# Editing a helical minibinder against a DUF4188 domain-containing protein

## Starting design

The starting design was a 77-residue minibinder that laid two helices against a DUF4188 domain-containing protein. All structures and binding changes described here were predicted by computation, not observed in experiments.

Target sequence: MSRIVPGRMTHRHDGELVVFHIGMQINSWWRPDLWLPVFLEMPKMLRELSTAPDSGLLGYELLFGAGGPWVVQYWSSAEKLYAYASDPSAEHRPAWSRFNRLARKAPGAVGIWHETYLVERAESMFVSTRPMGLAKATELVPVERRHDRARARFADGRTAGEPASAPVGSDAAAVSG

Starting binder: DDEEELEELVRQMSRFLKRKIRKRARENGLTPEEAQEEVDEQISQMKEILEEYYEENPDFLESLRRFIEIVERILYS

In silico complex, binder last:
């Protein structure tokens, strides 16, 4: 069982940070034959990413919201995220094709979606939490007195480098579809 | 035992899906007999899908359990 980390904590991360949201909406709950195969591809994807060396995935959170499972992913590189989504050899690749085909078989029964954010600056604050979000995905460090305010933490959120160039729009979904 | 864990996951899925399927069947005007047929068919297909998934992904049981528990918790809260 993870332990509560005492004190006021923040994250520290050098280099690029990308946030990726991916999920599905289960609209026809009474039709597991339509949504369950799509749903099952999500844990398969997460296991592949969590066990692959040098995947670029820093961490993730599994949520449920807006009508279905919702995964928030933290990546060290937009290029690694894009390469994963585009890699024809990745185990999830056939699953994403099936994902799209299954959703089309019964329009409206299952929705699928994703969002990609290239993070220019970030700040965080954790007080007496178990590690979660950036506290789990990156380094967790005590808040220094000079960083007591969100503005100060936010200003320092990109101290390690410039945002990497990344494809614009729905690159991961379009490539995986 | 992995086979026992899969059976428990199937039971969990069956319990909450049966309620959803019955509710929808009643909303669509099905008789109790017709509703039961729909439940049986959908549950049978669900079991088949999960068994095929396990055969292809035997090491994924923990991840699957976490996903199913999240779905069950939210739908019944």
């Amino acid at each position: 069982m993870s332990r509560i980390v005492p004190g006021r904590m923040t994250h520290r991360h050098d280099g690029e940070l990308v946030v990726f949201h991916i999920g599905m909406q289960i609209n026809s709950w009474w039709r597991p034959d339509l949504w369950l195969p799509v749903f099952l591809e999500m844990p398969k994807m997460l296991r592949e990413l969590s066990t692959a060396p040098d995947s670029g995935l820093l961490g993730y959170e599994l949520l449920f919201g807006a009508g279905g499972p919702w995964v928030v992913q933290y990546w060290s590189s937009a290029e690694k995220l894009y390469a994963y989504a585009s890699d024809p050899s990745a185990e999830h690749r056939p699953a994403w094709s099936r994902f799209n085909r299954l959703a089309r078989k019964a329009p409206g029964a299952v929705g699928i979606w994703h969002e990609t954010y290239l993070v220019e600056r970030a700040e965080s604050m954790f007080v007496s939490t178990r590690p979660m979000g950036l506290a789990k995905a990156t380094e967790l460090v005590p808040v220094e007195r000079r960083h007591d305010r969100a503005r100060a933490r936010f200003a320092d959120g990109r101290t390690a480098g410039e945002p990497a160039s990344a494809p614009v729009g729905s690159d991961a979904a379009a490539v995986s579809g | 035992d992995d086979e026992e864990e899969l059976e428990e996951l199937v039971r969990q899925m069956s319990r909450f899906l049966k309620r959803k399927i019955r509710k929808r069947a009643r909303e669509n005007g099905l008789t109790p007999e017709e509703a039961q047929e729909e439940v049986d068919e959908q549950i049978s297909q669900m079991k088949e899908i999960l068994e095929e998934y396990y055969e292809e992904n035997p090491d994924f049981l923990e991840s699957l359990r976490r996903f199913i528990e999240i779905v069950e918790r939210i739908l019944y809260s």

The first helix rested on target Trp30 and Pro32. The second made most of the interface, running from target Asp33 past Leu36 and Leu40 to Arg47, and covering a hydrophobic patch around target Trp29, Phe39, Leu62 and Phe64. Below, residues belong to the binder unless marked as the target's.

## Step 1: Lys20→Tyr, Ile49→Glu, Arg66→Tyr

Lys20 grazed target Trp30, Ile49 sat against target Leu36 and Pro37, and Arg66 had no stable partner. The edited binder was predicted to bind far more weakly than the start and was dropped. It could not be placed reliably. A carboxylate against nonpolar side chains was a plausible cause, though the edits were not separated.

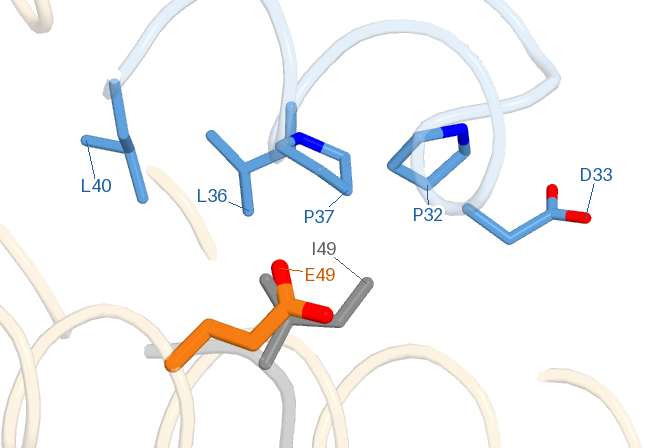
Ile49→Glu near target Asp33, Leu36 and Pro37, with the old side chain gray, the new one orange and target residues blue. Only one of the repeated predictions is pictured each time, with dashes for its possible hydrogen bonds; the discussion ignores those that don't recur across predictions.

## Step 2: Arg24→Tyr, Asn57→Met, Ser63→Tyr

Arg24 lay on target Trp30, while Asn57 and Ser63 only brushed target Lys44 and Pro43, respectively. The variant was modelled as better able to bind and became the working design.

The pose shifted. Tyr63 hydrogen-bonded to the backbone of target Phe39 and nestled among target Phe39, Met42, Pro43, Leu62, Phe64 and Pro69. Tyr24 stayed on target Trp30, and Met57 made no lasting contact. Elsewhere, Glu56 gained a salt bridge to target Lys44, and Arg66 a hydrogen bond to the backbone of target Leu62. Filling the space beyond the small serine probably helped, but credit belonged to the three edits together.

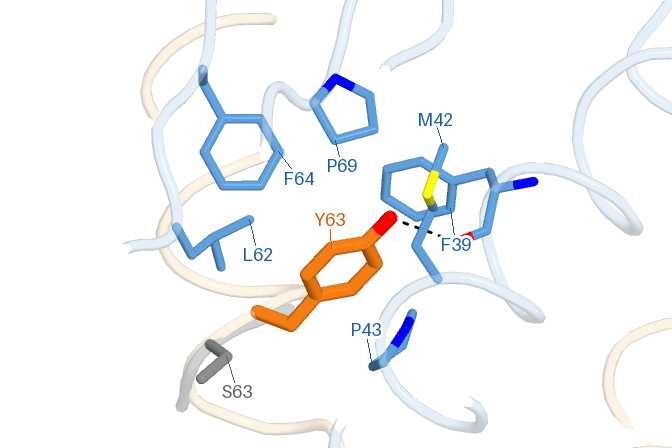
Ser63→Tyr among target Phe39, Pro43, Leu62 and Phe64, with the old binder overlaid on the new pose.

## Step 3: Lys20→Phe, Tyr24→Leu, Tyr53→His

Lys20 touched target Trp29, and Tyr24 target Trp30. Tyr53 lay against target Leu40 and hydrogen-bonded to target Glu41. Together, the edits severely compromised predicted affinity and were discarded. Phe20 reached both tryptophans and Leu24 kept its partner, but His53 retained only target Leu40. The lost hydrogen bond, the lost ring at position 24, or both could have been responsible.

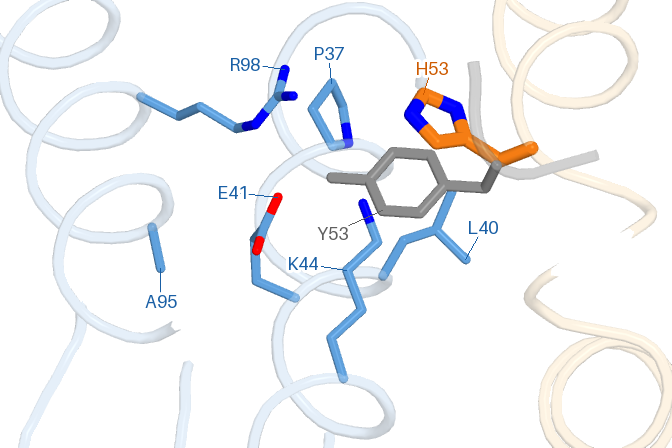
Tyr53→His beside target Leu40, Glu41 and Lys44.

## Step 4: Tyr63→Trp

Tyr63 filled the hydrophobic patch and bonded to the backbone of target Phe39. With tryptophan, estimated affinity was lower than the working design's, so tyrosine stayed. Trp63 touched only target Pro43 and Leu62 and lacked the hydrogen bond. The site seemed to reward tyrosine's shape and hydroxyl over sheer bulk.

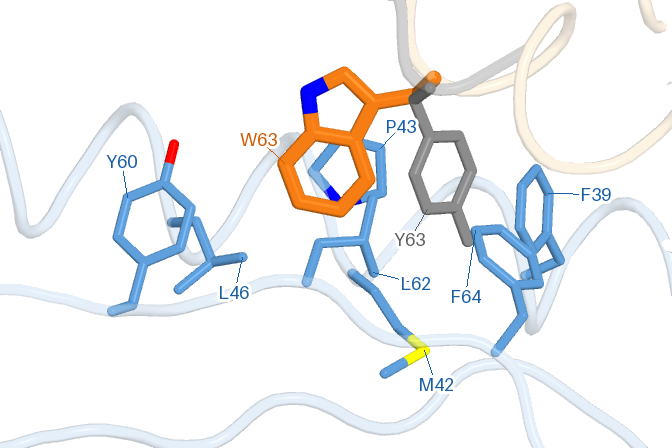
Tyr63→Trp near target Phe39, Pro43, Leu62 and Phe64.

## Step 5: Phe16→Tyr, Glu52→Met, Leu64→Phe

Phe16 leaned on target Trp29, Glu52 formed a salt bridge with target Arg98, and Leu64 skimmed target Phe39. Binding was expected to fall steeply, and the edits were not kept. No dependable pose emerged, so the removed charge and crowding by larger side chains remained only possible explanations.

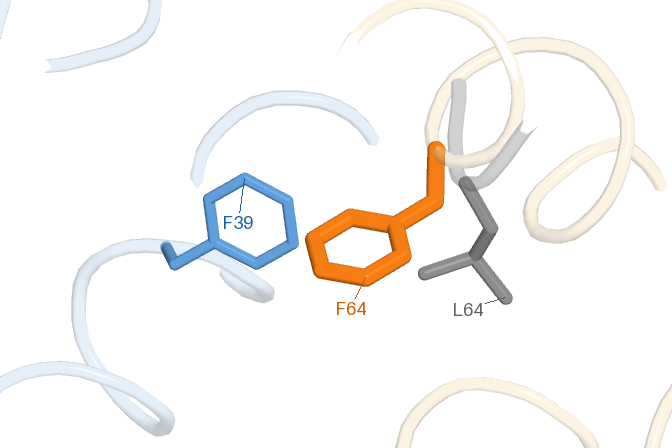
Leu64→Phe beside target Phe39, with the variant overlaid on the earlier pose.

## Step 6: Tyr24→Val

Tyr24 rested against target Trp30. The valine variant was predicted to bind much more weakly than the working design and was set aside. Its placement was uncertain. Short, β-branched valine offers an indole little surface and suits helices poorly, and either property may have mattered.

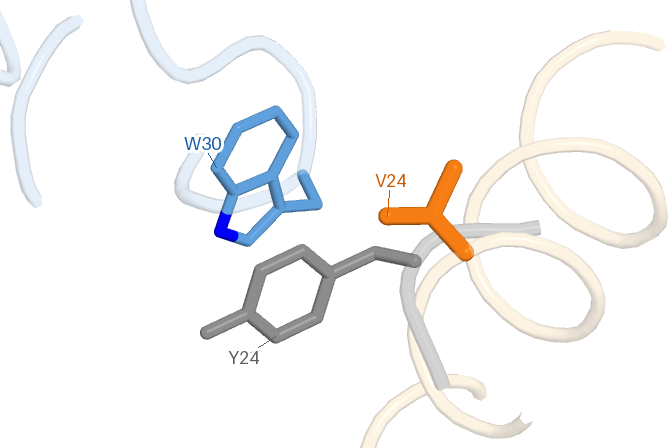
Tyr24→Val beside target Trp30, with the variant overlaid on the earlier pose.

## Step 7: Met46→Leu, Tyr53→Arg, Phe67→Tyr

Met46 contacted target Leu36, and Tyr53 target Leu40 and Glu41. Phe67 sat among target Ile26, Trp29, Trp35, Phe39 and Phe64. In the model, these edits left the binder far less able to bind, and none was retained. With three interface positions changed and no trustworthy pose, the contacts could not identify a cause.

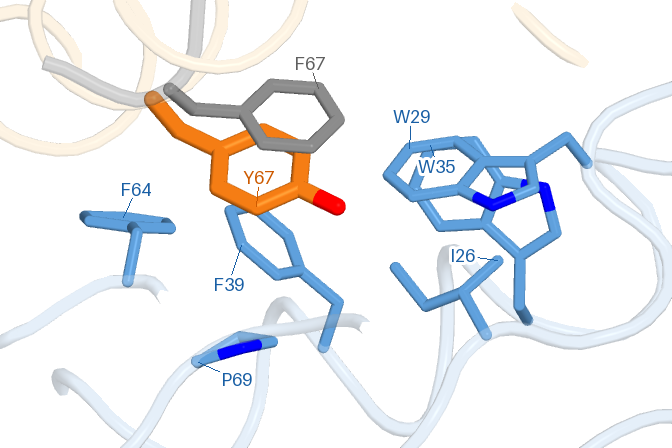
Phe67→Tyr among target Trp29, Trp35, Phe39 and Phe64.

## Step 8: Tyr24→Leu

Tyr24's partner was still target Trp30. Introduced alone, leucine sharply reduced computed affinity and was rejected. Leu24 still touched that tryptophan, but Ile21 no longer did, and Met46 left target Leu36. Taken with valine, this suggested that the indole preferred a broad, flat partner to a branched aliphatic one. This edit could also have sufficed for the loss in step 3.

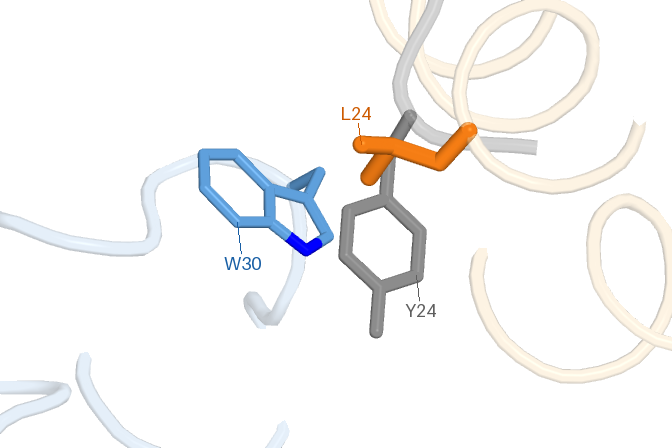
Tyr24→Leu beside target Trp30.

## Step 9: Phe67→Tyr

Phe67 occupied the aromatic cluster around target Trp29 and Phe39. The variant's affinity was estimated to be close to that of the working design, which stayed unchanged. Tyr67 gained a hydrogen bond to the backbone of target Gly68 but gave up target Ile26 and Trp35, apparently an even trade. The loss in step 7 therefore probably involved its other edits.

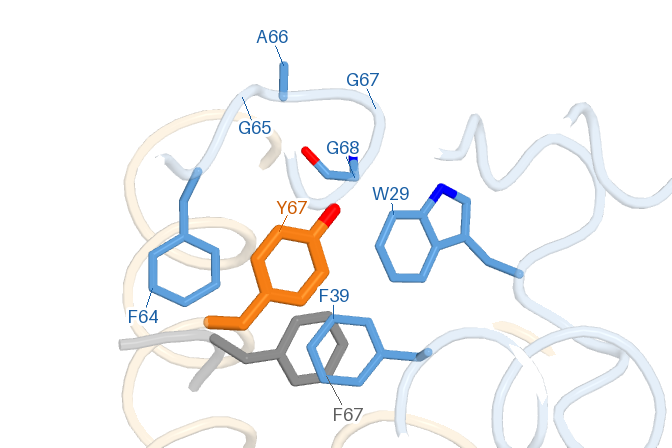
Phe67→Tyr near target Trp29, Phe39, Phe64 and Gly68.

## Step 10: Gln42→Arg

Gln42 lay along target Arg31, Pro32 and Asp33, hydrogen-bonding to the aspartate's side chain and backbone. The model expected binding to rise, and Arg42 joined the working design. It formed a salt bridge with target Asp33, which presumably outweighed repulsion from nearby target Arg31. Met46 also gained contact with target Pro32, and Met57 with target Leu40.

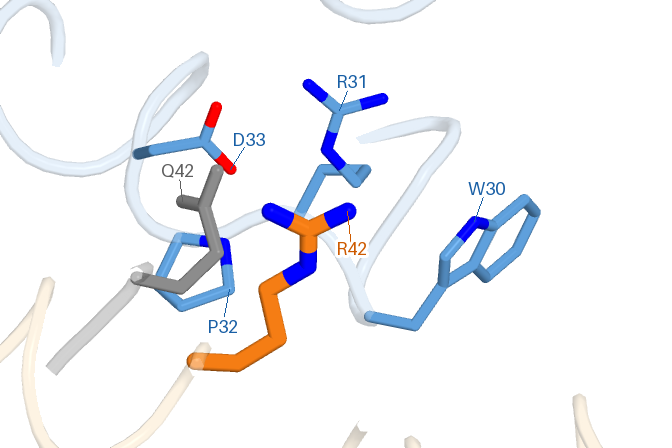
Gln42→Arg beside target Arg31, Pro32 and Asp33.

## Step 11: Met13→Phe, Ile21→Leu, Glu56→Ser

Met13 scarcely reached target Leu36, Ile21 met target Trp30, and Glu56 paired with target Lys44. This binder was predicted to bind far more weakly and was dropped. Phe13 reached target Trp35 and Leu36, and Leu21 kept its partner, but Ser56 had none. Losing the salt bridge may have hurt, although an awkward fit of either other residue remained possible.

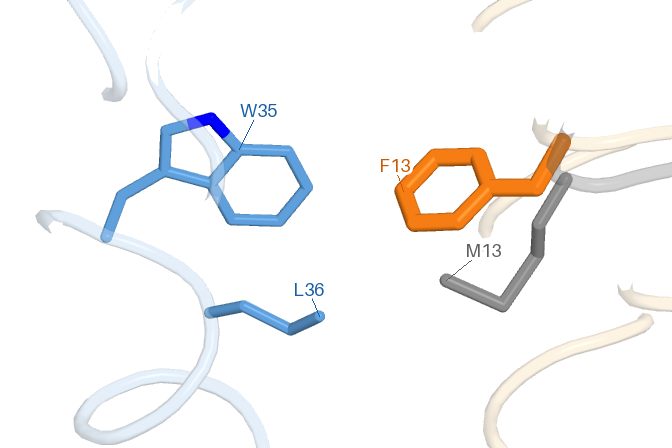
Met13→Phe beside target Trp35 and Leu36.

## Step 12: Glu38→Leu, Gln45→Ala, Ile70→Val

Glu38 had no regular contact, Gln45 touched target Asp33, and Ile70 touched target Phe64. The variant was modelled as about equally able to bind and was not adopted. Leu38 remained unengaged, Ala45 only grazed the aspartate, and Val70 still met the phenylalanine. These positions appeared tolerant.

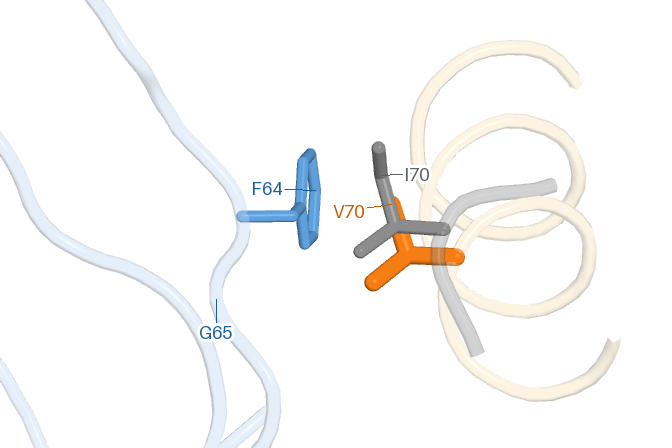
Ile70→Val beside target Phe64 and Gly65.

## Step 13: Glu56→Lys, Arg66→Ala, Phe67→Leu

Glu56 bridged to target Lys44, Arg66 engaged target Phe64 and the backbone of target Leu62, and Phe67 filled the aromatic cluster. The edits greatly weakened predicted affinity and were discarded. Lys56 and Ala66 had no stable partners, and Leu67 kept only target Phe39. Charge reversal beside a lysine and reduced packing were both plausible contributors.

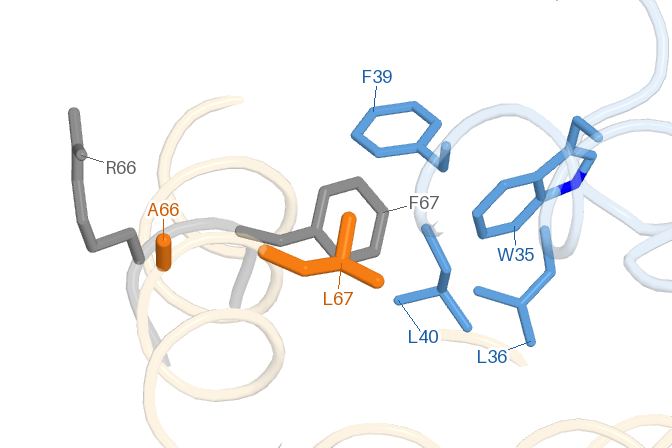
Phe67→Leu and Arg66→Ala with target Trp35, Leu36, Phe39 and Leu40, the old binder overlaid on the new pose.

## Step 14: Ile49→Gly

Ile49 covered target Asp33, Leu36 and Pro37. Binding was expected to drop sharply, so isoleucine stayed. Gly49 made only glancing contact with target Leu36 and Leu40. Glycine probably left a gap and loosened the helix. A need for nonpolar bulk here would also fit the glutamate variant in step 1.

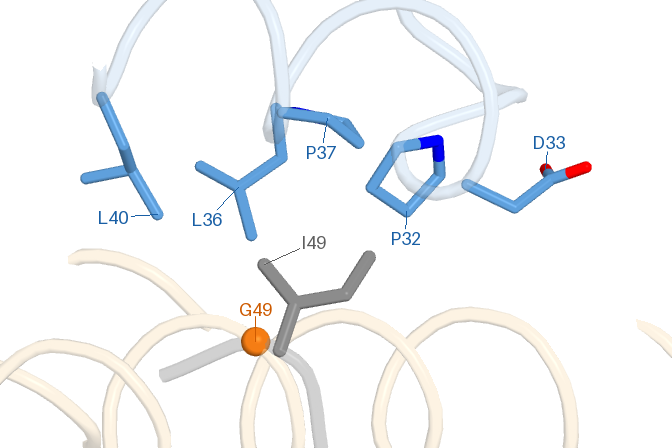
Ile49→Gly near target Asp33, Leu36, Pro37 and Leu40.

## Step 15: Ile70→Val

Ile70 lay against target Phe64. With valine alone, the binder was predicted to bind about as strongly as the working design, which was retained. Val70 preserved the contact, suggesting, as in step 12, that isoleucine's extra carbon added little.

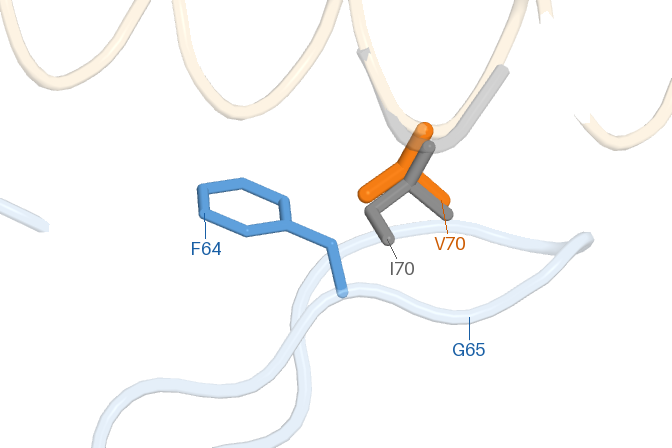
Ile70→Val next to target Phe64 and Gly65.

## Final design

The best design carried Arg24→Tyr, Gln42→Arg, Asn57→Met and Ser63→Tyr. It was predicted to bind far better than the start, with a confidently modelled interface.

Final binder: DDEEELEELVRQMSRFLKRKIRKYARENGLTPEEAQEEVDERISQMKEILEEYYEEMPDFLEYLRRFIEIVERILYS

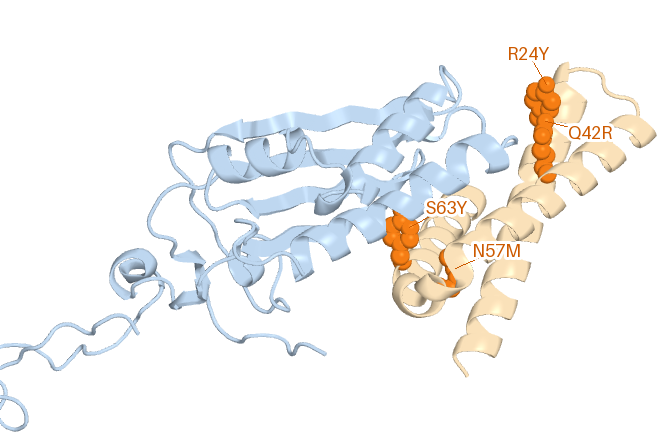
The final complex, with the target pale blue, the binder pale orange and side chains that differ from the start as orange spheres.

## What this target wants

The predictions favored well-fitted aromatic rings: Tyr24 against target Trp30, Tyr63 in the hydrophobic patch with a hydrogen bond to the backbone of target Phe39, and phenylalanine or tyrosine at position 67. They also favored nonpolar bulk at position 49, over target Leu36 and Pro37, and arginine at position 42, opposite target Asp33. Support for keeping Tyr53, Glu56 and Arg66 was less direct, since they changed only alongside other residues.

Position 70 accepted isoleucine or valine, and positions 38 and 45 appeared permissive. The predictions argued against leucine or valine at 24, glycine and possibly glutamate at 49, and tryptophan at 63. More tentatively, they disfavored removing the negative charge facing target Lys44.